# Mutations in a minibinder against a DUF3997 protein

The target was a DUF3997 domain-containing protein from Bacteroidota.

Target sequence: MDKIVVMKTIKFYVSTSLLIALILQSCSSDYTKNLGNGYFYRFEASDLRDIHSENANGGEIPADVVSYDFDDDFIIAKQKPKLPQDPLYDKDYKYNRGDKEFYYWLIVKNENLVLGPLSLEEFNNQKIKYKIPNSLTLK

Starting binder sequence: GYVEINLWIPIGKVEVEAAMYPSLEDYAAYLREKMAEFLAQNGVTADVEVEADPKQGMFVITIRAKKKDSDKVPELAMEFKKDLYKRDEEYSQ

Here is the predicted structure of the unmutated complex.
Amino acid sequence: MDKIVVMKTIKFYVSTSLLIALILQSCSSDYTKNLGNGYFYRFEASDLRDIHSENANGGEIPADVVSYDFDDDFIIAKQKPKLPQDPLYDKDYKYNRGDKEFYYWLIVKNENLVLGPLSLEEFNNQKIKYKIPNSLTLK
Amino acid sequence: GYVEINLWIPIGKVEVEAAMYPSLEDYAAYLREKMAEFLAQNGVTADVEVEADPKQGMFVITIRAKKKDSDKVPELAMEFKKDLYKRDEEYSQ
Repeated sequence: MDKIVVMKTIKFYVSTSLLIALILQSCSSDYTKNLGNGYFYRFEASDLRDIHSENANGGEIPADVVSYDFDDDFIIAKQKPKLPQDPLYDKDYKYNRGDKEFYYWLIVKNENLVLGPLSLEEFNNQKIKYKIPNSLTLK
Repeated sequence: GYVEINLWIPIGKVEVEAAMYPSLEDYAAYLREKMAEFLAQNGVTADVEVEADPKQGMFVITIRAKKKDSDKVPELAMEFKKDLYKRDEEYSQ
């Protein structure tokens, strides 16, 4: 907490207030939800929600996952990119319609196949190709 | 099927109430019982496990619920934690 010590002679940005808020935030909101086959949904904050795999080759869906659904075979997700992205993600994802649009993702869990980021049209085509059940829905 | 949800409670956020128990393991058993009771009162039947992890400074909570109920569990668990932290803070006043 030496960085929270009041530094009266230094220009004080909102960053010190953010440090206090981060300390309070870090204790109350993190959880995971297992989605099967080593995949899990990770909630770190209301705008930091992503999907990962326990397996190094399993892939990921970067934040911010705003909606998802899953069954024994598949995961589907709707994402609005959170930038700058976490540098620990597997790759530097590119968003061809910009970062203020929604993108869609499909995981075929038993193949460790992660498809995305997709447009809604591309996503609908992939759902047909992989025979994603109509019971899986996004909000 | 059943869906597993994992969450944690920092020991430091509940240290006053936890200190009322003979051990962290006894308090973990209390948390297990109370979380399961709270979920049931809110219409969720779930299997709840709580483990004390003093090396990480956390209680680790694992909740297994039917898929149809599993969307409600995170919100309920956050409400449970919020009430727990508020009560612990009130004890320290």

All structures and binding effects described here were predicted by computation, and none was measured experimentally.

## Glutamate in place of Asp71

Asp71, in the binder's third helix, formed a salt bridge with target Lys33. Lengthening it to glutamate was predicted to weaken binding, so the starting design remained the baseline. The binder shifted and Glu71 only grazed the lysine, suggesting that placement of the charge mattered.

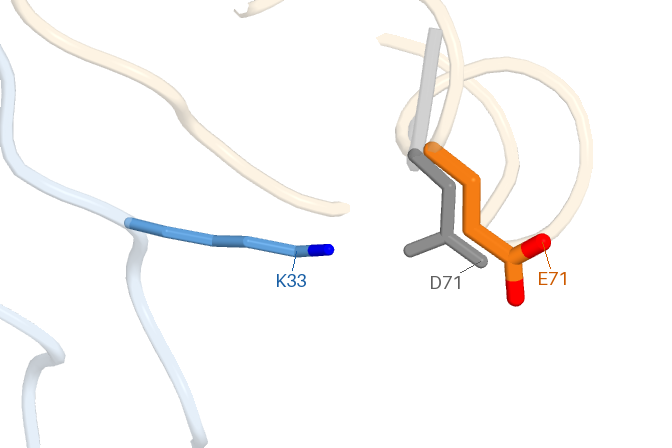
Glutamate in place of Asp71 near target Lys33, with the old side chain gray, the new one orange and the target blue. Each close-up shows one of several predicted models, with close polar atoms joined by dashes; the text counts only contacts that most of the models share.

## Aspartate in place of Asn6 and Ser70, leucine in place of Tyr91

Asn6, on the binder's first strand, made backbone and side-chain hydrogen bonds to target Thr32. In the third helix, Ser70 hydrogen-bonded to target Lys33, while Tyr91 had no lasting contact.

This mutant came out ahead in the prediction and became the baseline. Asp6 kept only the backbone bond, and Asp70 formed a salt bridge with Lys33, plausibly a better match for its positive charge. In the shifted pose, binder Trp8 gained hydrogen bonds to target Asp30 and Thr32, binder Met78 met target Tyr31, and contacts with target Phe70 disappeared. This comparison alone could not apportion the credit.

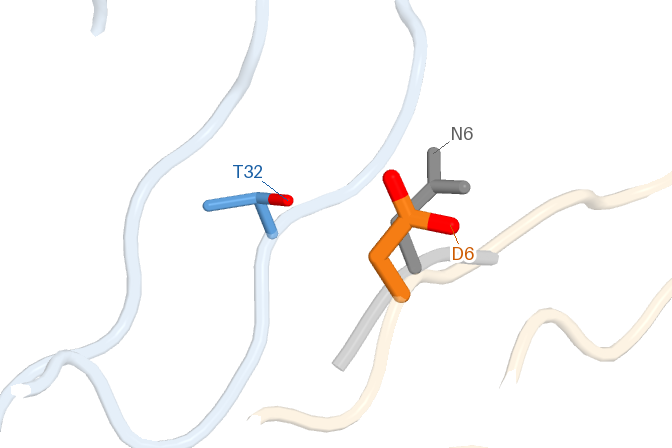
Aspartate in place of Asn6, beside target Thr32.

## Arginine in place of Lys55

Lys55 lay in a binder loop without steady target contact. Arginine left predicted affinity essentially unchanged and was not retained. Although the pose moved, it found no partner either, which probably explained the indifference.

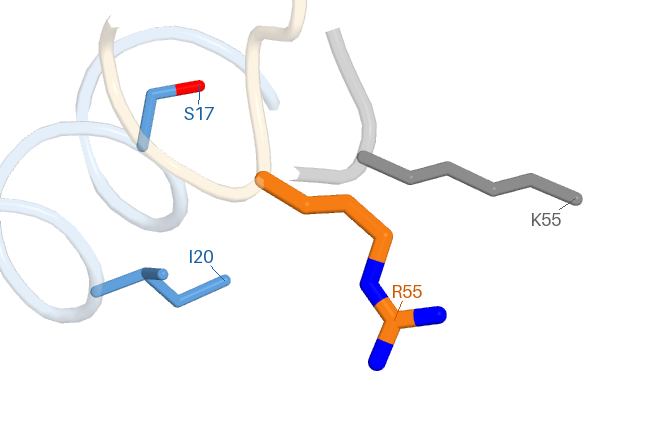
Arginine in place of Lys55, with target Ser17 and Ile20.

## Asparagine in place of Asp6

Binder Asp6 paired with target Thr32 through its backbone. Restoring asparagine was expected to reduce affinity, so aspartate stayed. The extra bond to Thr32 returned, but the binder shifted, losing Trp8's hydrogen bonds and Met78's packing against target Tyr31. Aspartate therefore seemed to help by favoring a pose with better contacts elsewhere.

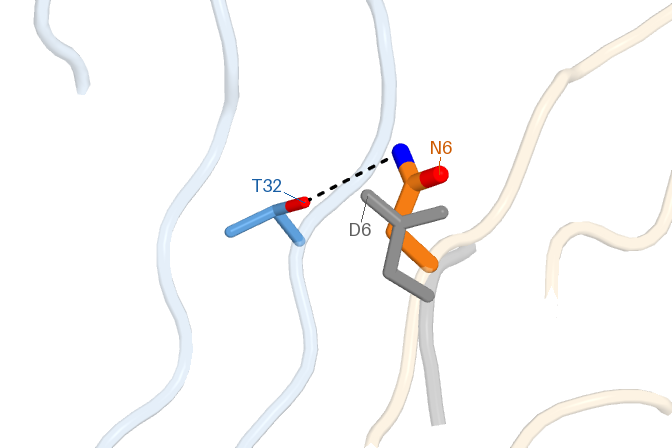
Asparagine in place of Asp6, beside target Thr32.

## Tyrosine in place of Trp8

Trp8, on the first strand, lay against target Tyr31 and Thr32 and hydrogen-bonded to Thr32 and the Asp30 backbone. Tyrosine was predicted to strengthen binding and joined the baseline. It preserved those contacts and added packing against target Ser29, perhaps because the smaller aromatic ring fitted better where the target's loop met its strand.

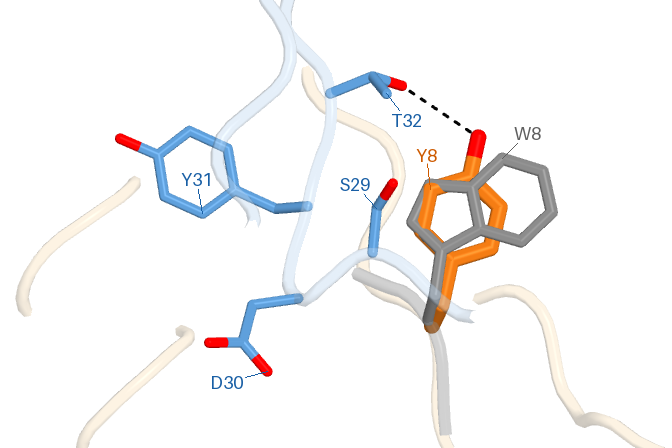
Tyrosine in place of Trp8, with target Ser29 through Thr32.

## Tryptophan in place of Asp6, phenylalanine in place of Gln56, lysine in place of Pro74

Asp6 paired with target Thr32, loop residue Gln56 brushed target Leu24, and Pro74 in the third helix rested on target Tyr31. The mutant came out far behind in the prediction, with no reliable pose. Bulk on the pairing strand or charge at a nonpolar contact could have been responsible.

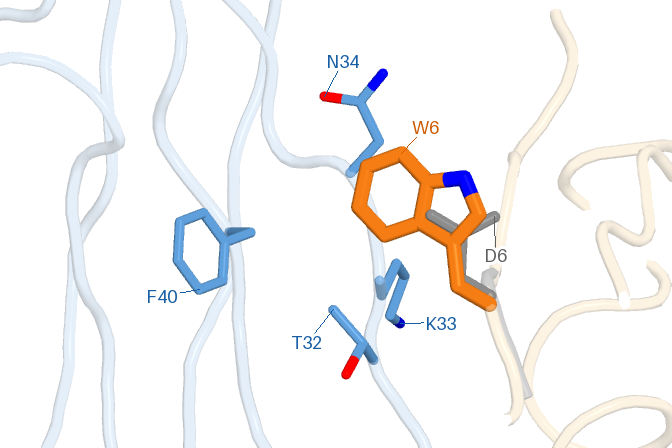
Tryptophan in place of Asp6, with target Thr32, Lys33, Asn34 and Phe40.

## Glutamine in place of Glu4, isoleucine in place of Asp6, histidine in place of Tyr8

These first-strand residues made backbone hydrogen bonds to target Asn34, Thr32 and Asp30, respectively, and Tyr8 also supplied packing. Together the mutations were expected to reduce affinity sharply. Gln4 and Ile6 kept their backbone bonds in a shifted pose, but His8 scarcely reached Asp30. Losing the tyrosine's contacts was a likely, though unisolated, cause.

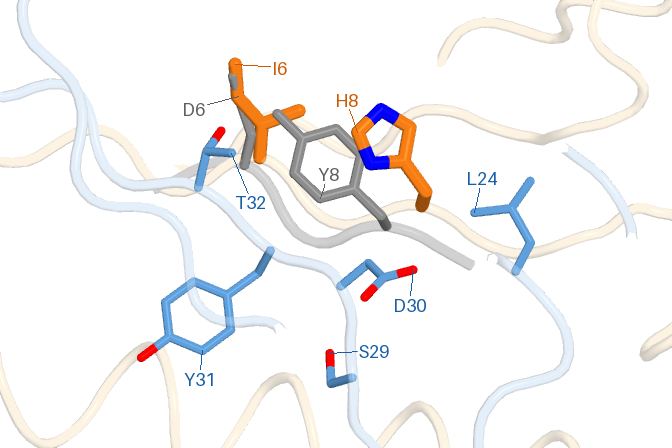
Histidine in place of Tyr8 and isoleucine in place of Asp6, with target Leu24 and Ser29 through Thr32.

## Glutamine in place of Leu7

Leu7, on the first strand, made only glancing contact with target Asp30 and Tyr31. Glutamine was predicted to weaken binding. It settled against Tyr31, but the binder moved: Val3 left target Lys33, and Met78's packing and Lys81's salt bridge with target Asp30 were lost. Leucine may have helped position the binder's strand against its helix.

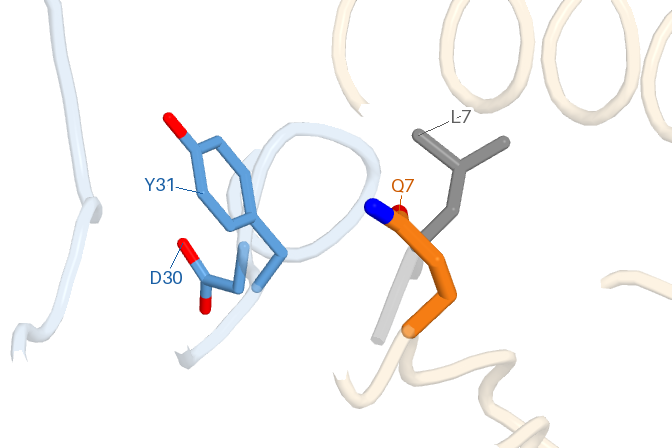
Glutamine in place of Leu7, near target Asp30 and Tyr31.

## Alanine in place of Asp70

Binder Asp70 formed the salt bridge to target Lys33. With alanine, predicted affinity fell steeply, and no dependable pose emerged. Because this single mutation removed the carboxylate, it pointed to the charge pair as an anchor.

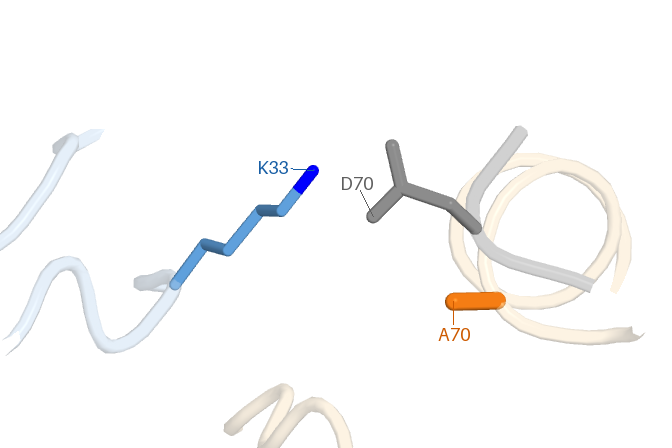
Alanine in place of Asp70, near target Lys33.

## Aspartate in place of Val3, tyrosine in place of Lys13, histidine in place of Lys81

Val3 packed against target Lys33, while Lys13 in the first helix had no steady partner. Lys81, in the third helix, engaged both the charge and the backbone of target Asp30. The combination was predicted to weaken binding greatly and could not be placed with confidence. Histidine, shorter and mostly neutral, probably could not sustain the salt bridge, though losing the nonpolar valine may also have mattered.

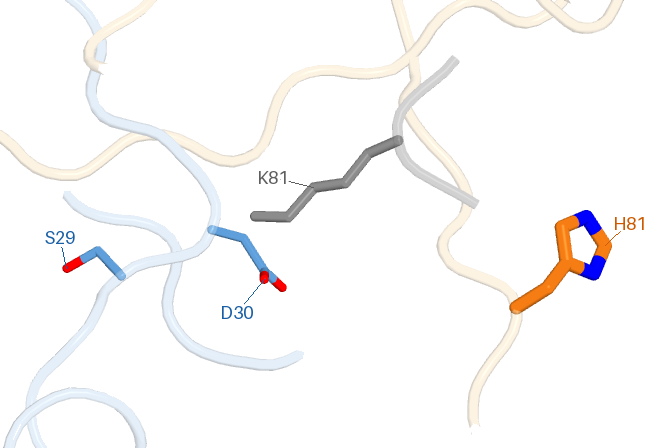
Histidine in place of Lys81, near target Ser29 and Asp30.

## Asparagine in place of Gln56, arginine in place of Met58, tyrosine in place of Pro74

Gln56 grazed target Leu24, Met58 on the third strand had no lasting contact, and Pro74 lay against target Tyr31. The prediction put this mutant far behind. Asn56 had no stable partner, Arg58 brushed target Ser28, and Tyr74 still met Tyr31. The pose shifted, costing contacts at binder Val3, Met78 and Lys81, possibly because the larger ring displaced the helix.

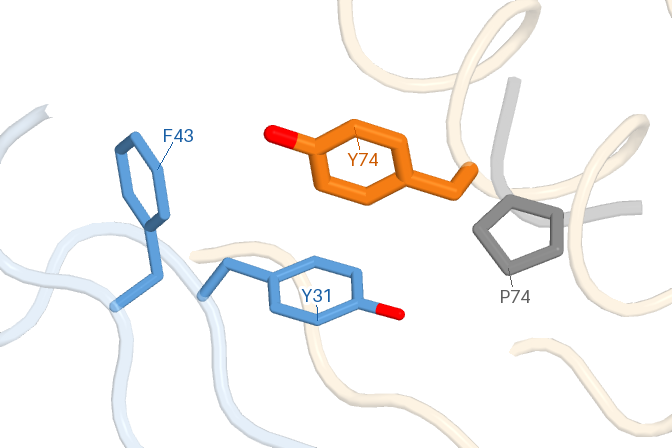
Tyrosine in place of Pro74, with target Tyr31 and Phe43.

## Tyrosine in place of Glu4, isoleucine in place of Leu7, asparagine in place of Asp70

Glu4 paired with target Asn34, Leu7 skimmed target Asp30 and Tyr31, and Asp70 bridged to target Lys33. These mutations were expected to reduce affinity substantially. In the altered pose, Tyr4 reached target Ile10 and Tyr13, Ile7 met Tyr31, and Asn70 hydrogen-bonded to Lys33. The added contacts apparently could not offset losses that included the salt bridge and binder Val3's packing.

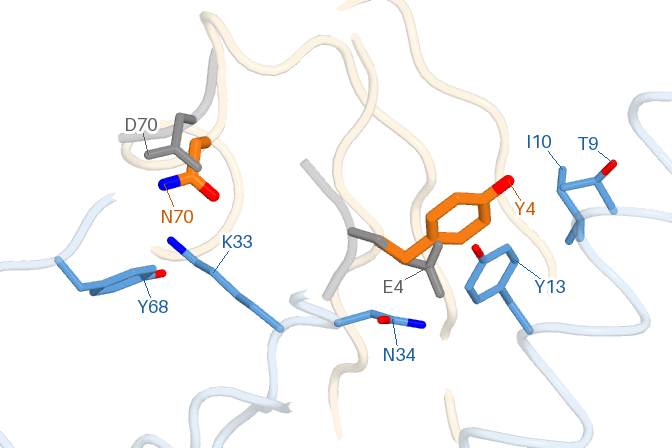
Tyrosine in place of Glu4 and asparagine in place of Asp70, with target Ile10, Tyr13, Lys33 and Asn34.

## Leucine in place of Glu4, isoleucine in place of Pro10, phenylalanine in place of Pro74

Glu4 contacted target Asn34 and Pro74 target Tyr31, whereas Pro10 on the first strand had no steady contact. The mutant fell far behind in the prediction. Without a trustworthy pose, contacts could not explain the result.

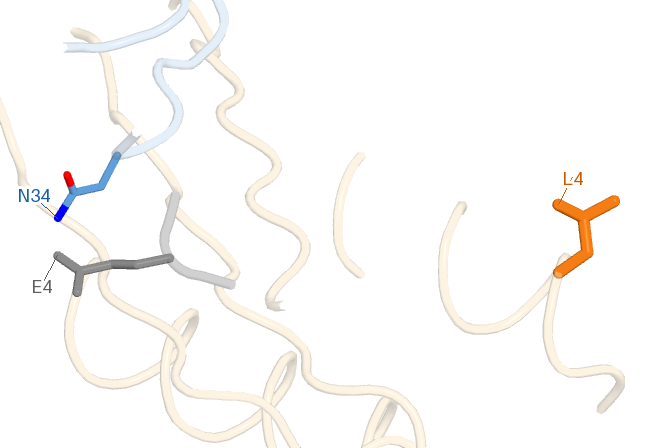
Leucine in place of Glu4, beside target Asn34.

## Phenylalanine in place of Leu7

Binder Leu7 lightly touched target Asp30 and Tyr31. Phenylalanine was predicted to weaken binding severely. Its ring packed against Tyr31, but binder Tyr8 lost its contact with target Ser29 and its backbone bond to Asp30, while Val3 left target Lys33. As with glutamine, closer contact here seemed to come at the expense of other positions.

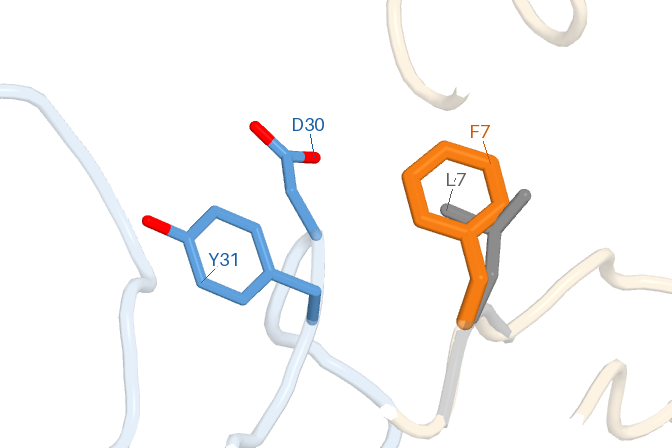
Phenylalanine in place of Leu7, near target Asp30 and Tyr31.

## Asparagine in place of Val3, histidine in place of Tyr8, leucine in place of Asp70

Val3 and Asp70 both engaged target Lys33, and Tyr8 spanned target Ser29 through Thr32. A large reduction in affinity was expected for this mutant. As the binder shifted, Asn3 disengaged and Leu70 offered Lys33 only packing. His8 bonded to Ser29 and Asp30 but left Tyr31 and Thr32. The missing salt bridge probably contributed.

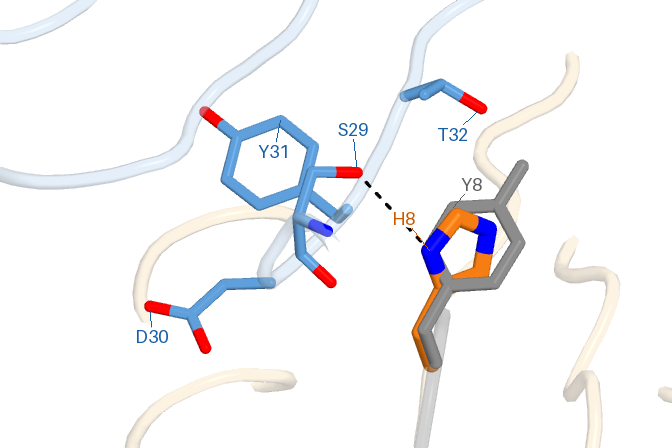
Histidine in place of Tyr8, with target Ser29 through Thr32.

## Glutamine in place of Glu4, arginine in place of Ile5, asparagine in place of Gly57

Glu4 paired with target Asn34, Ile5 nestled against target Tyr31 and Lys33, and Gly57 on the third strand had no regular partner. The mutant came out far behind in the prediction and lacked a credible pose. Arginine may have disrupted nonpolar packing and repelled Lys33, but it was not tested alone.

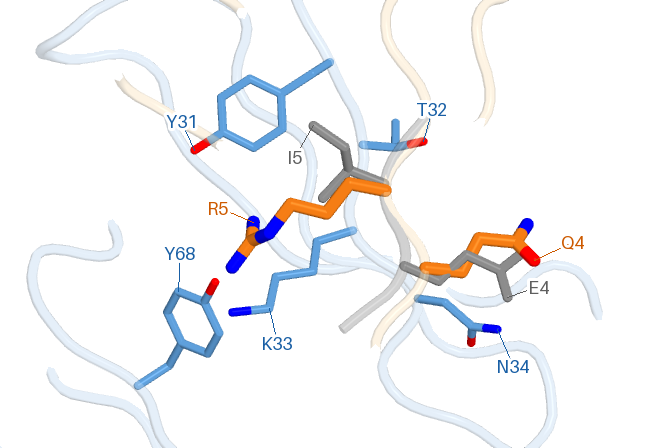
Arginine in place of Ile5 and glutamine in place of Glu4, with target Tyr31 through Asn34.

## Glycine in place of Gln56

Binder Gln56 made marginal contact with target Leu24. Glycine came out about level in the prediction and was not adopted. The contact vanished, suggesting that it had contributed little.

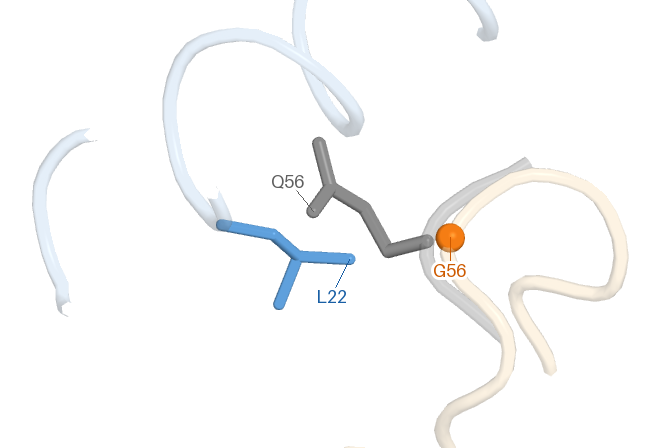
Glycine in place of Gln56, with target Leu22.

## The final design and the target's preferences

The best design carried aspartate in place of Asn6 and Ser70, tyrosine in place of Trp8, and leucine in place of Tyr91. It came out far ahead of the start in the prediction, with a confidently modelled interface.

Final binder sequence: GYVEIDLYIPIGKVEVEAAMYPSLEDYAAYLREKMAEFLAQNGVTADVEVEADPKQGMFVITIRAKKKDDDKVPELAMEFKKDLYKRDEELSQ

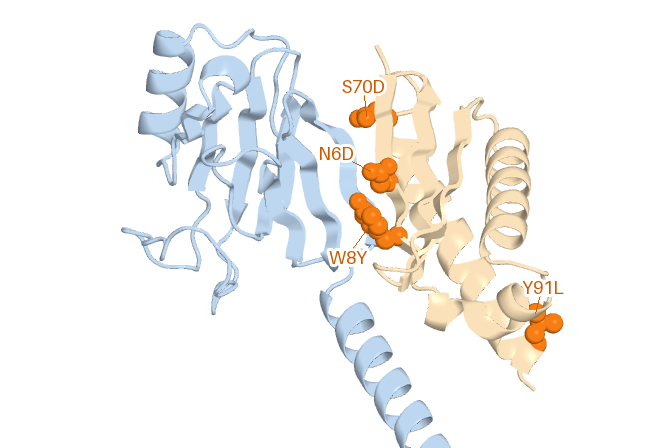
The final complex, with the target pale blue, the binder pale orange and the mutated side chains as orange spheres.

The predictions favored a binder that gripped target Ser29 through Asn34 with a strand and a helix. On the strand, positions 4, 6 and 8 supplied backbone pairing, with aspartate preferred to asparagine at 6 and tyrosine to tryptophan at 8. Nonpolar Val3, Ile5, Pro74 and Met78 packed around target Tyr31 and Lys33. The helix supplied complementary charges: Asp70 for target Lys33 and Lys81 for target Asp30.

The predictions argued against removing the charge at binder position 70, lengthening Asp71 in the starting design, or making Leu7 polar or aromatic. Large residues at 74, histidine at 8 or 81, and polar residues at 3 or 5 were also disfavored, although only tested alongside other mutations. New contacts generally did not compensate for disturbing this central set.